# Reading a minibinder's interface with a DUF2188 protein

The starting design is a 74-residue minibinder that rests its fourth helix against the strands and loops of a DUF2188 domain-containing protein from Paenibacillus. All structures here are computed, and every change in binding is a prediction rather than a measurement.

Target: MEDERKHNIHITPGEDGGWDIQGSGGRKLSHHRTKEEAGHAGRAEAKKAHTELKIHNKDGRISESVSYGNDPFPPKG

Starting design: MSRRRLRRIADRAFRYVLRGDARGFFRHLRRNGVRSRRDLRALTRALVARARRRGSTTLRTTIYILIFDYFNQN

Co-folded model of the target and the binder:
């Protein structure tokens, strides 16, 4: 059974093109041919989990963050 | 941390990345006292270099995700 603990949802560039949805620990959840399709899937996952959606650029770094929870994640160093 | 210690930590941490073992990755970093932004930045650079030598986009994104998750859990 899958653990539904809080975790960010990530939209990441795919290995051979396309875009992936990655969850906790970088686990691949799904793959989509276009960024638009990945966007729809990623937003749905983040809304269901009440967490943040992290969008990565093609070099792999996180470039955008959208929150779907009512408890923002303030970074504490 | 020293360059030799960083290399040792990165080598083993990268094995956890390759196997998809997030818990092992986090435990390894905790046991080695990798907590500061400076240490995490250095480790990230070392891990990304290893992923780039393999030509793998997925390893690179996974490393950024793992480091982000570790930083925000500790």
């Amino acid at each position: 059974m899958e653990d539904e603990r809080k975790h960010n949802i990530h939209i990441t560039p795919g290995e051979d093109g396309g875009w992936d949805i990655q969850g906790s620990g970088g686990r691949k959840l799904s793959h989509h041919r276009t960024k638009e399709e990945a966007g729809h899937a990623g937003r749905a996952e983040a809304k269901k989990a009440h967490t943040e959606l992290k969008i990565h650029n093609k070099d792999g770094r996180i470039s955008e963050s959208v929150s779907y929870g009512n408890d923002p994640f303030p970074p504490k160093g | 941390m020293s360059r030799r210690r960083l290399r040792r930590i990165a080598d083993r941490a990268f094995r956890y990345v390759l196997r998809g073992d997030a818990r092992g990755f986090f435990r390894h970093l905790r046991r080695n006292g990798v907590r500061s932004r400076r240490d995490l930045r250095a480790l990230t650079r070392a891990l990304v270099a290893r992923a780039r030598r393999r030509g793998s986009t997925t390893l690179r994104t996974t490393i950024y995700i793992l480091i982000f998750d570790y930083f925000n859990q500790n």

At one end of helix 4, the binder's Thr57 and Thr58 hydrogen-bond to the target's Glu15. In the middle, binder Thr61 and Ile65 lie against the strands bearing target His10, Thr12 and Gln22, while binder Tyr64 covers target Gly60 and Arg61. Further along, binder Phe68 meets target Lys54 and Ile62.

Every mutation is in the binder. Each mutant is made from and compared with the working design, the best one so far.

## The face of helix 4

Problem: What happens when Ile65→Gln is combined with Phe68→Leu?

Solution: Predicted affinity is far lower, and the mutant cannot be placed reliably on the target. Ile65 had rested against target His10, Gln22 and Gly26, and Phe68 against Lys54 and Ile62. Making one side chain polar and the other smaller may undo that packing, but their effects cannot be separated.

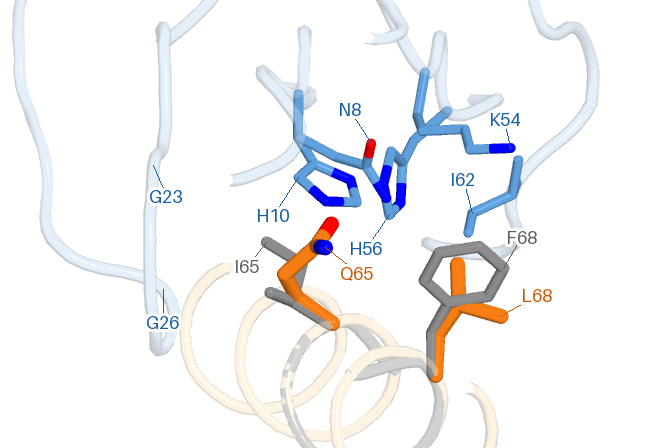
Ile65→Gln and Phe68→Leu overlaid on the earlier pose near target His10, Lys54 and Ile62, with old side chains gray, new ones orange and target residues blue. Dashes in these pictures mark polar contacts in a single prediction; the discussion ignores those that don't recur across predictions.

Problem: How does Thr61→Ile fare?

Solution: Predicted affinity falls sharply, and no dependable pose emerges. Thr61 had nestled against target Thr12 and Pro13 and hydrogen-bonded to Gln22. Isoleucine keeps the branched shape but replaces the hydroxyl with a larger, greasy arm, so lost polarity or crowding could be responsible.

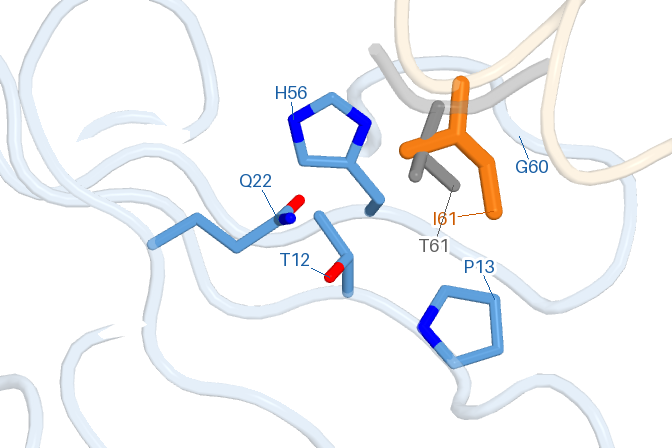
Thr61→Ile beside target Thr12, Pro13 and Gln22.

Problem: What comes of Arg60→Thr together with Phe68→Asp?

Solution: Predicted affinity is far higher, and this becomes the working design. Asp68 hydrogen-bonds to target Asn8 and His10 and forms a salt bridge with Lys54, polar partners that plausibly suit a carboxylate better than a phenyl ring. Thr60 sits against target Gly60, giving up arginine's hydrogen bond to the Asp59 backbone.

The pose shifts too. Binder Thr57 moves from target Pro13 to Asp59, and the backbone hydrogen bonds to Glu15 go. Binder Tyr64 reaches target Ile62, and binder Asp69 bonds to the backbone of target Gly25. The gain belongs to both mutations jointly.

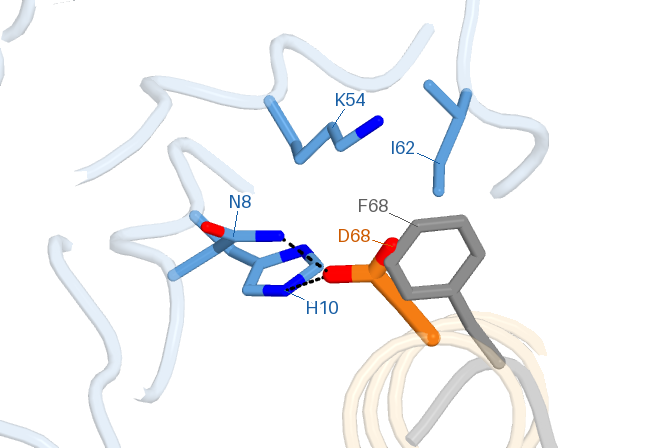
Phe68→Asp among target Asn8, His10, Lys54 and Ile62.

## Beside the target's Asp59 and Gly60

Problem: What does Thr60→Ser do?

Solution: The mutant has lower predicted affinity. Threonine leans on target Gly60, whereas serine only grazes Asp59. Both carry a hydroxyl, which suggests that threonine's methyl group supplies the useful contact.

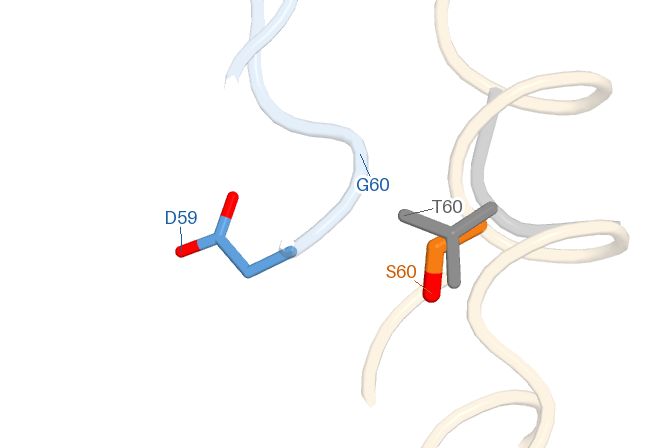
Thr60→Ser next to target Asp59 and Gly60.

Problem: And the longer side chain of Thr60→Gln?

Solution: This also lowers predicted affinity. Like serine, glutamine leaves target Gly60 and just brushes Asp59. With a smaller and a longer residue both losing that contact, a compact branch near the backbone seems to be what fits.

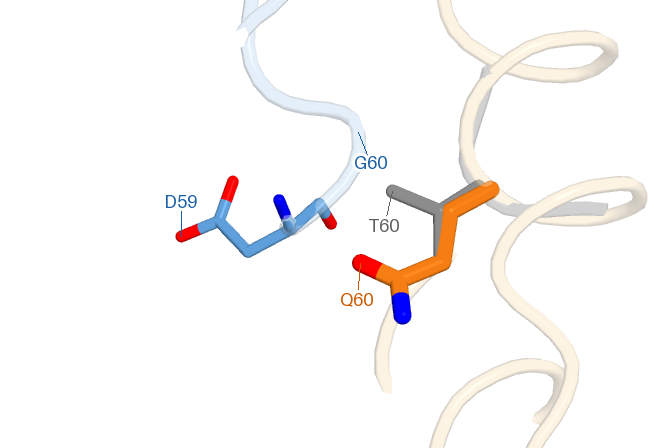
Thr60→Gln next to target Asp59 and Gly60.

## Across the strands and the Gly25 loop

Problem: How does the interface respond to Ile65→Leu?

Solution: Predicted affinity is much lower, and the modelled placement becomes uncertain. Leucine has the same atoms as isoleucine but branches one carbon further out. The surface formed by target His10, Gln22 and Gly26 apparently selects for shape as well as hydrophobicity.

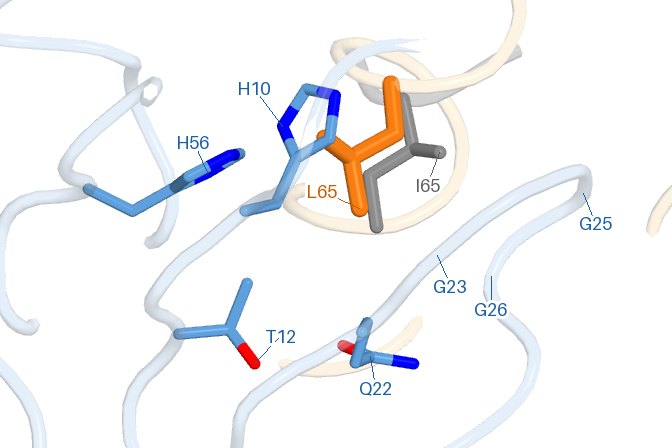
Ile65→Leu overlaid on the earlier pose, with target His10, Gln22 and Gly26.

Problem: What follows from Ala22→Ile in helix 2, paired with Asp69→Arg in helix 4?

Solution: The pair brings a large drop in predicted affinity. Ile22 loses alanine's faint touch on target Gly25, and Arg69 trades a hydrogen bond to that glycine's backbone for glancing contacts with His7 and Gly25. Binder Thr61 and Ile65 lose some packing, and binder Asp68 ends up near the like-charged target Glu52. The disturbance spreads along the helix, and either mutation could be behind it.

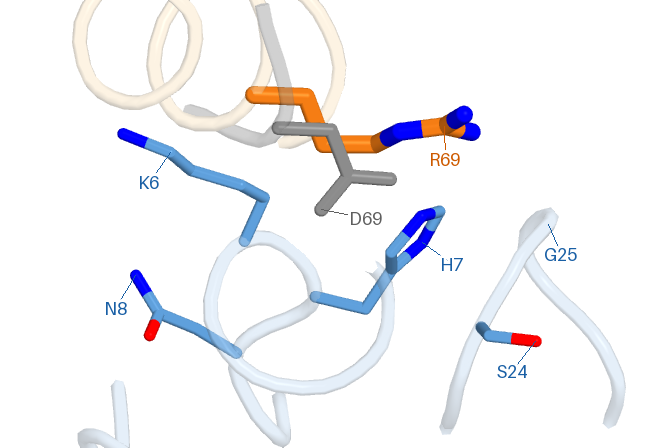
Asp69→Arg near target His7, Ser24 and Gly25.

Problem: What is the effect of Thr61→His with Asp68→Tyr?

Solution: Predicted affinity is far lower, with no trustworthy pose to inspect. Rings replace two small side chains: Thr61, which lay against target Thr12, Pro13 and Gly60, and Asp68, which bonded to Asn8, His10 and Lys54. Added bulk and the lost negative charge are both plausible causes.

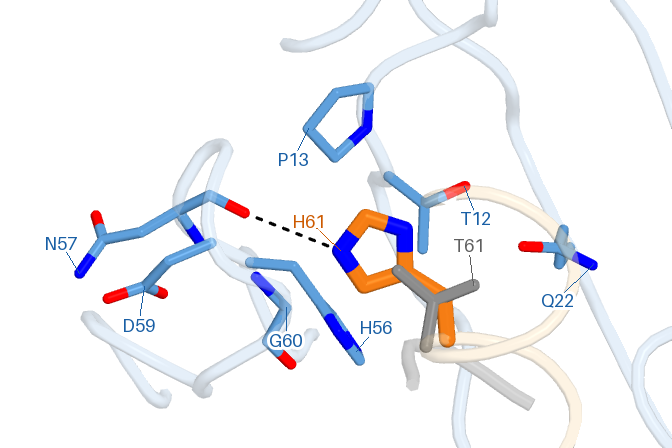
Thr61→His among target Thr12, Pro13, His56 and Gly60.

Problem: Where do Thr57→Ser and Ile65→Val, each one carbon smaller, take the design?

Solution: Together they give lower predicted affinity. Ser57 lets go of target Asp59 and only skims Lys58. Val65 keeps target His10 but no longer reaches Gln22 or Gly26, and binder Thr61 slips off target Pro13 and Gly60. Thinner packing may explain the decline, though it cannot be assigned to one mutation.

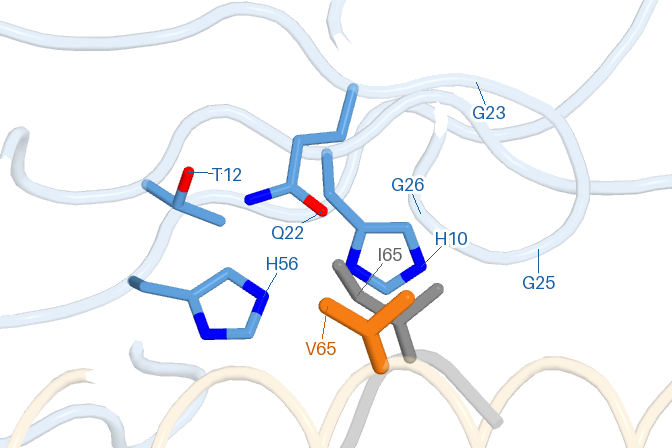
Ile65→Val facing target His10, Gln22 and Gly26.

Problem: What does Leu66→Tyr change?

Solution: Predicted affinity is higher, and Tyr66 joins the working design. Both residues lie against target Gly25, while the salt bridge from binder Asp68 to target Lys54 drops out, so the contacts do not explain the gain. Possibly a flat ring covers the exposed glycine backbone better.

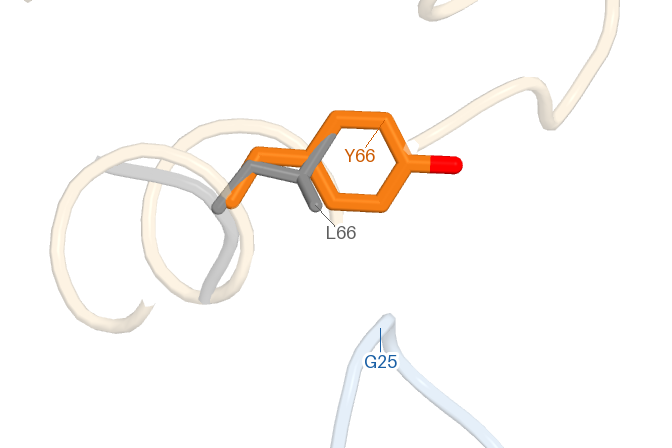
Leu66→Tyr against target Gly25.

Problem: How does Thr61→His do on its own?

Solution: It leaves predicted affinity far lower. Yet histidine retains target Thr12, Pro13 and Gly60, and adds hydrogen bonds to His56 and the Gly60 backbone. Those extra contacts do not account for the result. Since isoleucine also fared badly here, the site may simply be too tight for anything larger than threonine.

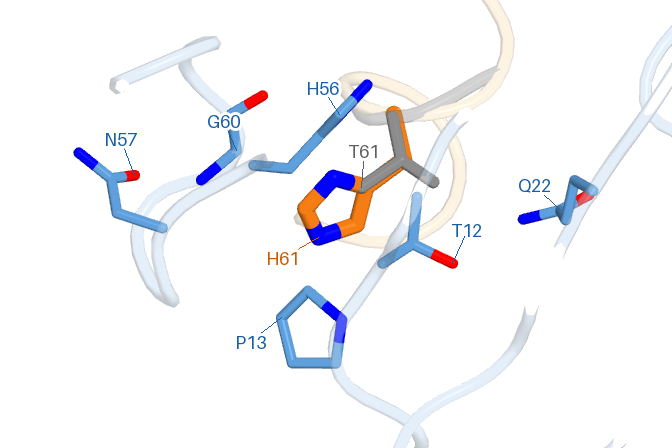
Thr61→His with target Thr12, Pro13, His56 and Gly60.

## Helices 2 and 3 at the rim

Problem: Does Arg52→Lys, in helix 3, make a difference?

Solution: Predicted affinity is essentially unchanged, so the working design keeps Arg52. That arginine lies near the target's Arg61, positive beside positive, while lysine makes no lasting contact. Any repulsion relieved appears to be minor.

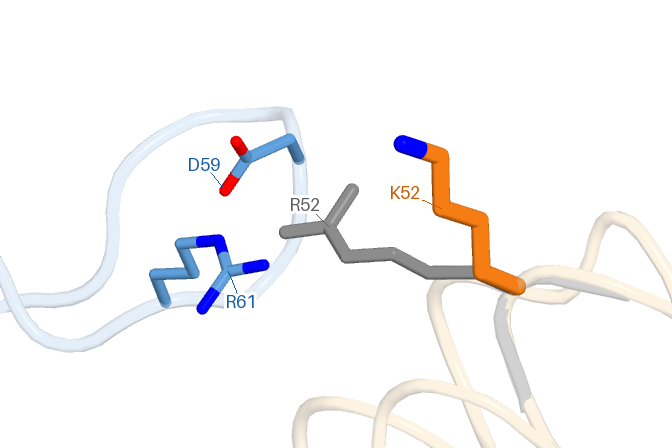
Arg52→Lys near target Asp59 and Arg61.

Problem: What about removing two positive charges, with Arg23→Thr in helix 2 and Arg52→Leu?

Solution: Again predicted affinity holds about level, and neither mutation is kept. Binder position 23 has no consistent target contact before or after. Leu52 merely brushes target Arg61, which gains a hydrogen bond from binder Tyr64. These rim positions seem to contribute little.

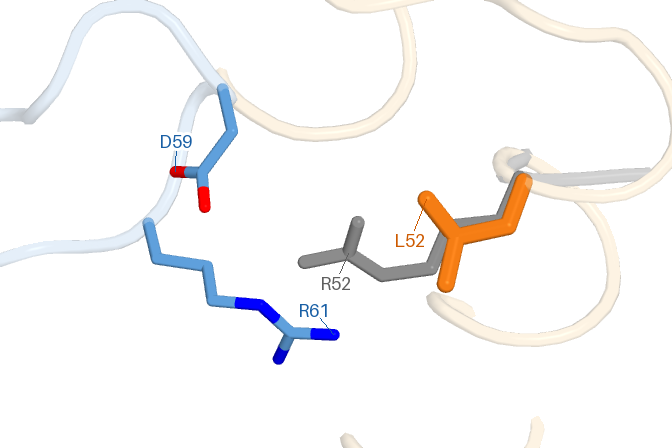
Arg52→Leu near target Asp59 and Arg61.

## The target's N-terminal loop and neighboring strands

Problem: What results from Asn72→Lys, near the binder's C-terminus?

Solution: Predicted affinity rises, and the working design takes on Lys72. Asparagine scarcely reached target Lys6 and Asn8, but lysine lies along Lys6, His7 and Asn8. The salt bridge between binder Asp68 and target Lys54 also returns. With a target lysine as its neighbor, Lys72 probably helps more through its long hydrocarbon stem than through its charge.

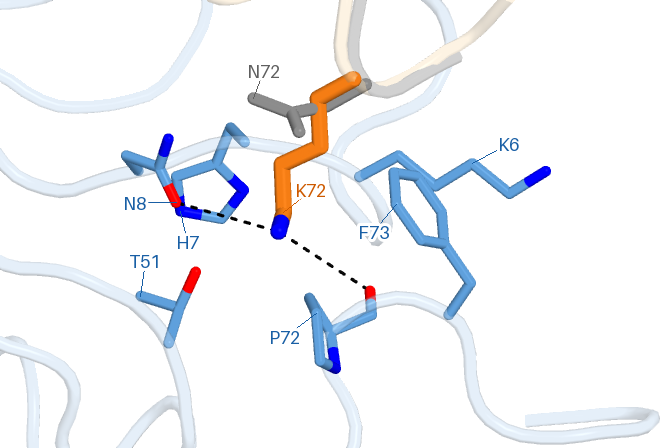
Asn72→Lys alongside target Lys6, His7 and Asn8.

Problem: How does this loop receive two acidic residues, Lys72→Asp and Gln73→Asp?

Solution: Predicted affinity is lower. Asp72 hydrogen-bonds to target Asn8 but loses lysine's broad contact. Gln73 had lain against target Asp3 and Lys6 and bonded to the Lys6 backbone, whereas Asp73 only grazes Arg5 and His7. For this pair, reach seems to matter more than complementing the loop's basic residues.

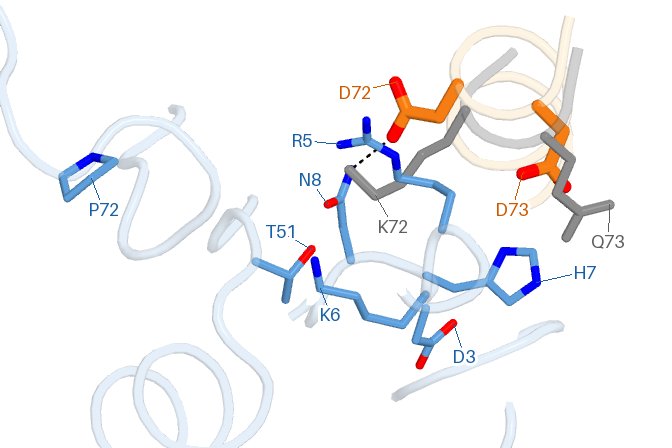
Lys72→Asp and Gln73→Asp beside target Asp3, Arg5, Lys6, His7 and Asn8.

Problem: Back over the strands, what does Ile65→Val do alone?

Solution: Predicted affinity stays about the same, and Ile65 remains. Valine again touches target His10 without Gln22 or Gly26, and binder Thr61 loses target Pro13 and Gly60, while binder Ala22 settles onto target Gly25. Valine shares isoleucine's branch at the beta carbon, which may be why it is tolerated and leucine is not. The earlier decline cannot be pinned on Thr57→Ser, because the working design has since changed.

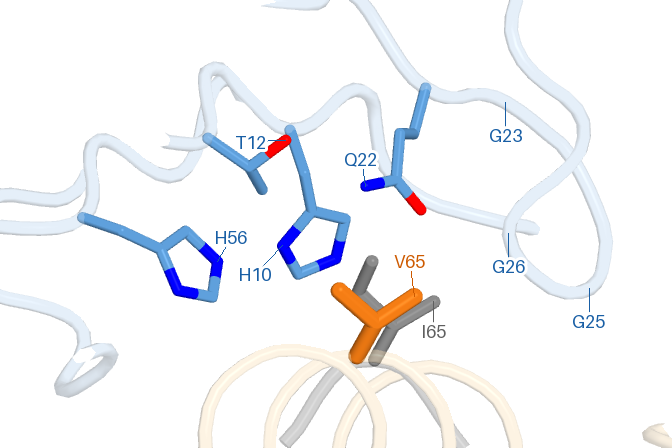
Ile65→Val over target His10, Gln22 and Gly26.

## What this target wants

The best design overall carries Arg60→Thr, Leu66→Tyr, Phe68→Asp and Asn72→Lys. Its modelled interface is confident, and its predicted affinity is far higher than the starting design's.

Final design: MSRRRLRRIADRAFRYVLRGDARGFFRHLRRNGVRSRRDLRALTRALVARARRRGSTTLTTTIYIYIDDYFKQN

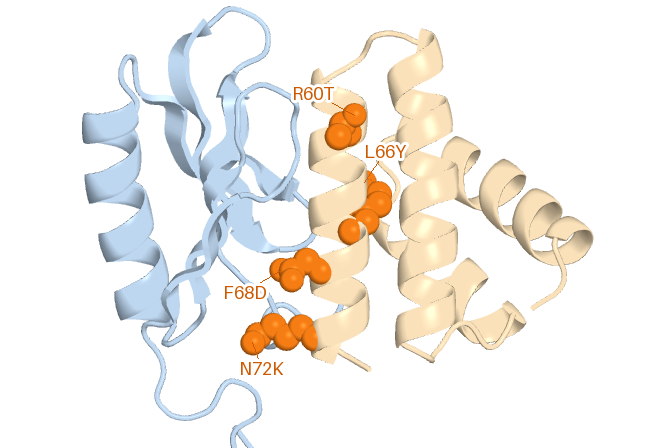
The final complex, with the target pale blue, the binder pale orange and side chains that differ from the start as orange spheres.

The predictions favor an interface carried by helix 4, with compact, beta-branched residues at its center. That means threonine at binder position 60 against target Gly60, threonine at 61 against Thr12 and Pro13, and isoleucine or valine at 65 over His10. Binder Thr57 and Tyr64 flank this center, though neither is tested alone.

Further along, they favor tyrosine at binder position 66 over target Gly25 and a long side chain such as lysine at 72, against the N-terminal loop. Aspartate at 68 appears well matched to target Asn8, His10 and Lys54, although it arrives with Thr60. Binder Asp69 and Gln73, which bond to the target's backbone, look worth keeping on the evidence of paired mutations.

The predictions discourage isoleucine or histidine at binder position 61, leucine at 65, serine or glutamine at 60, and a pair of aspartates at 72 and 73. The changes tried at 23 and 52 matter little. On this surface, a close fit appears to count for more than extra bulk or extra hydrogen bonds.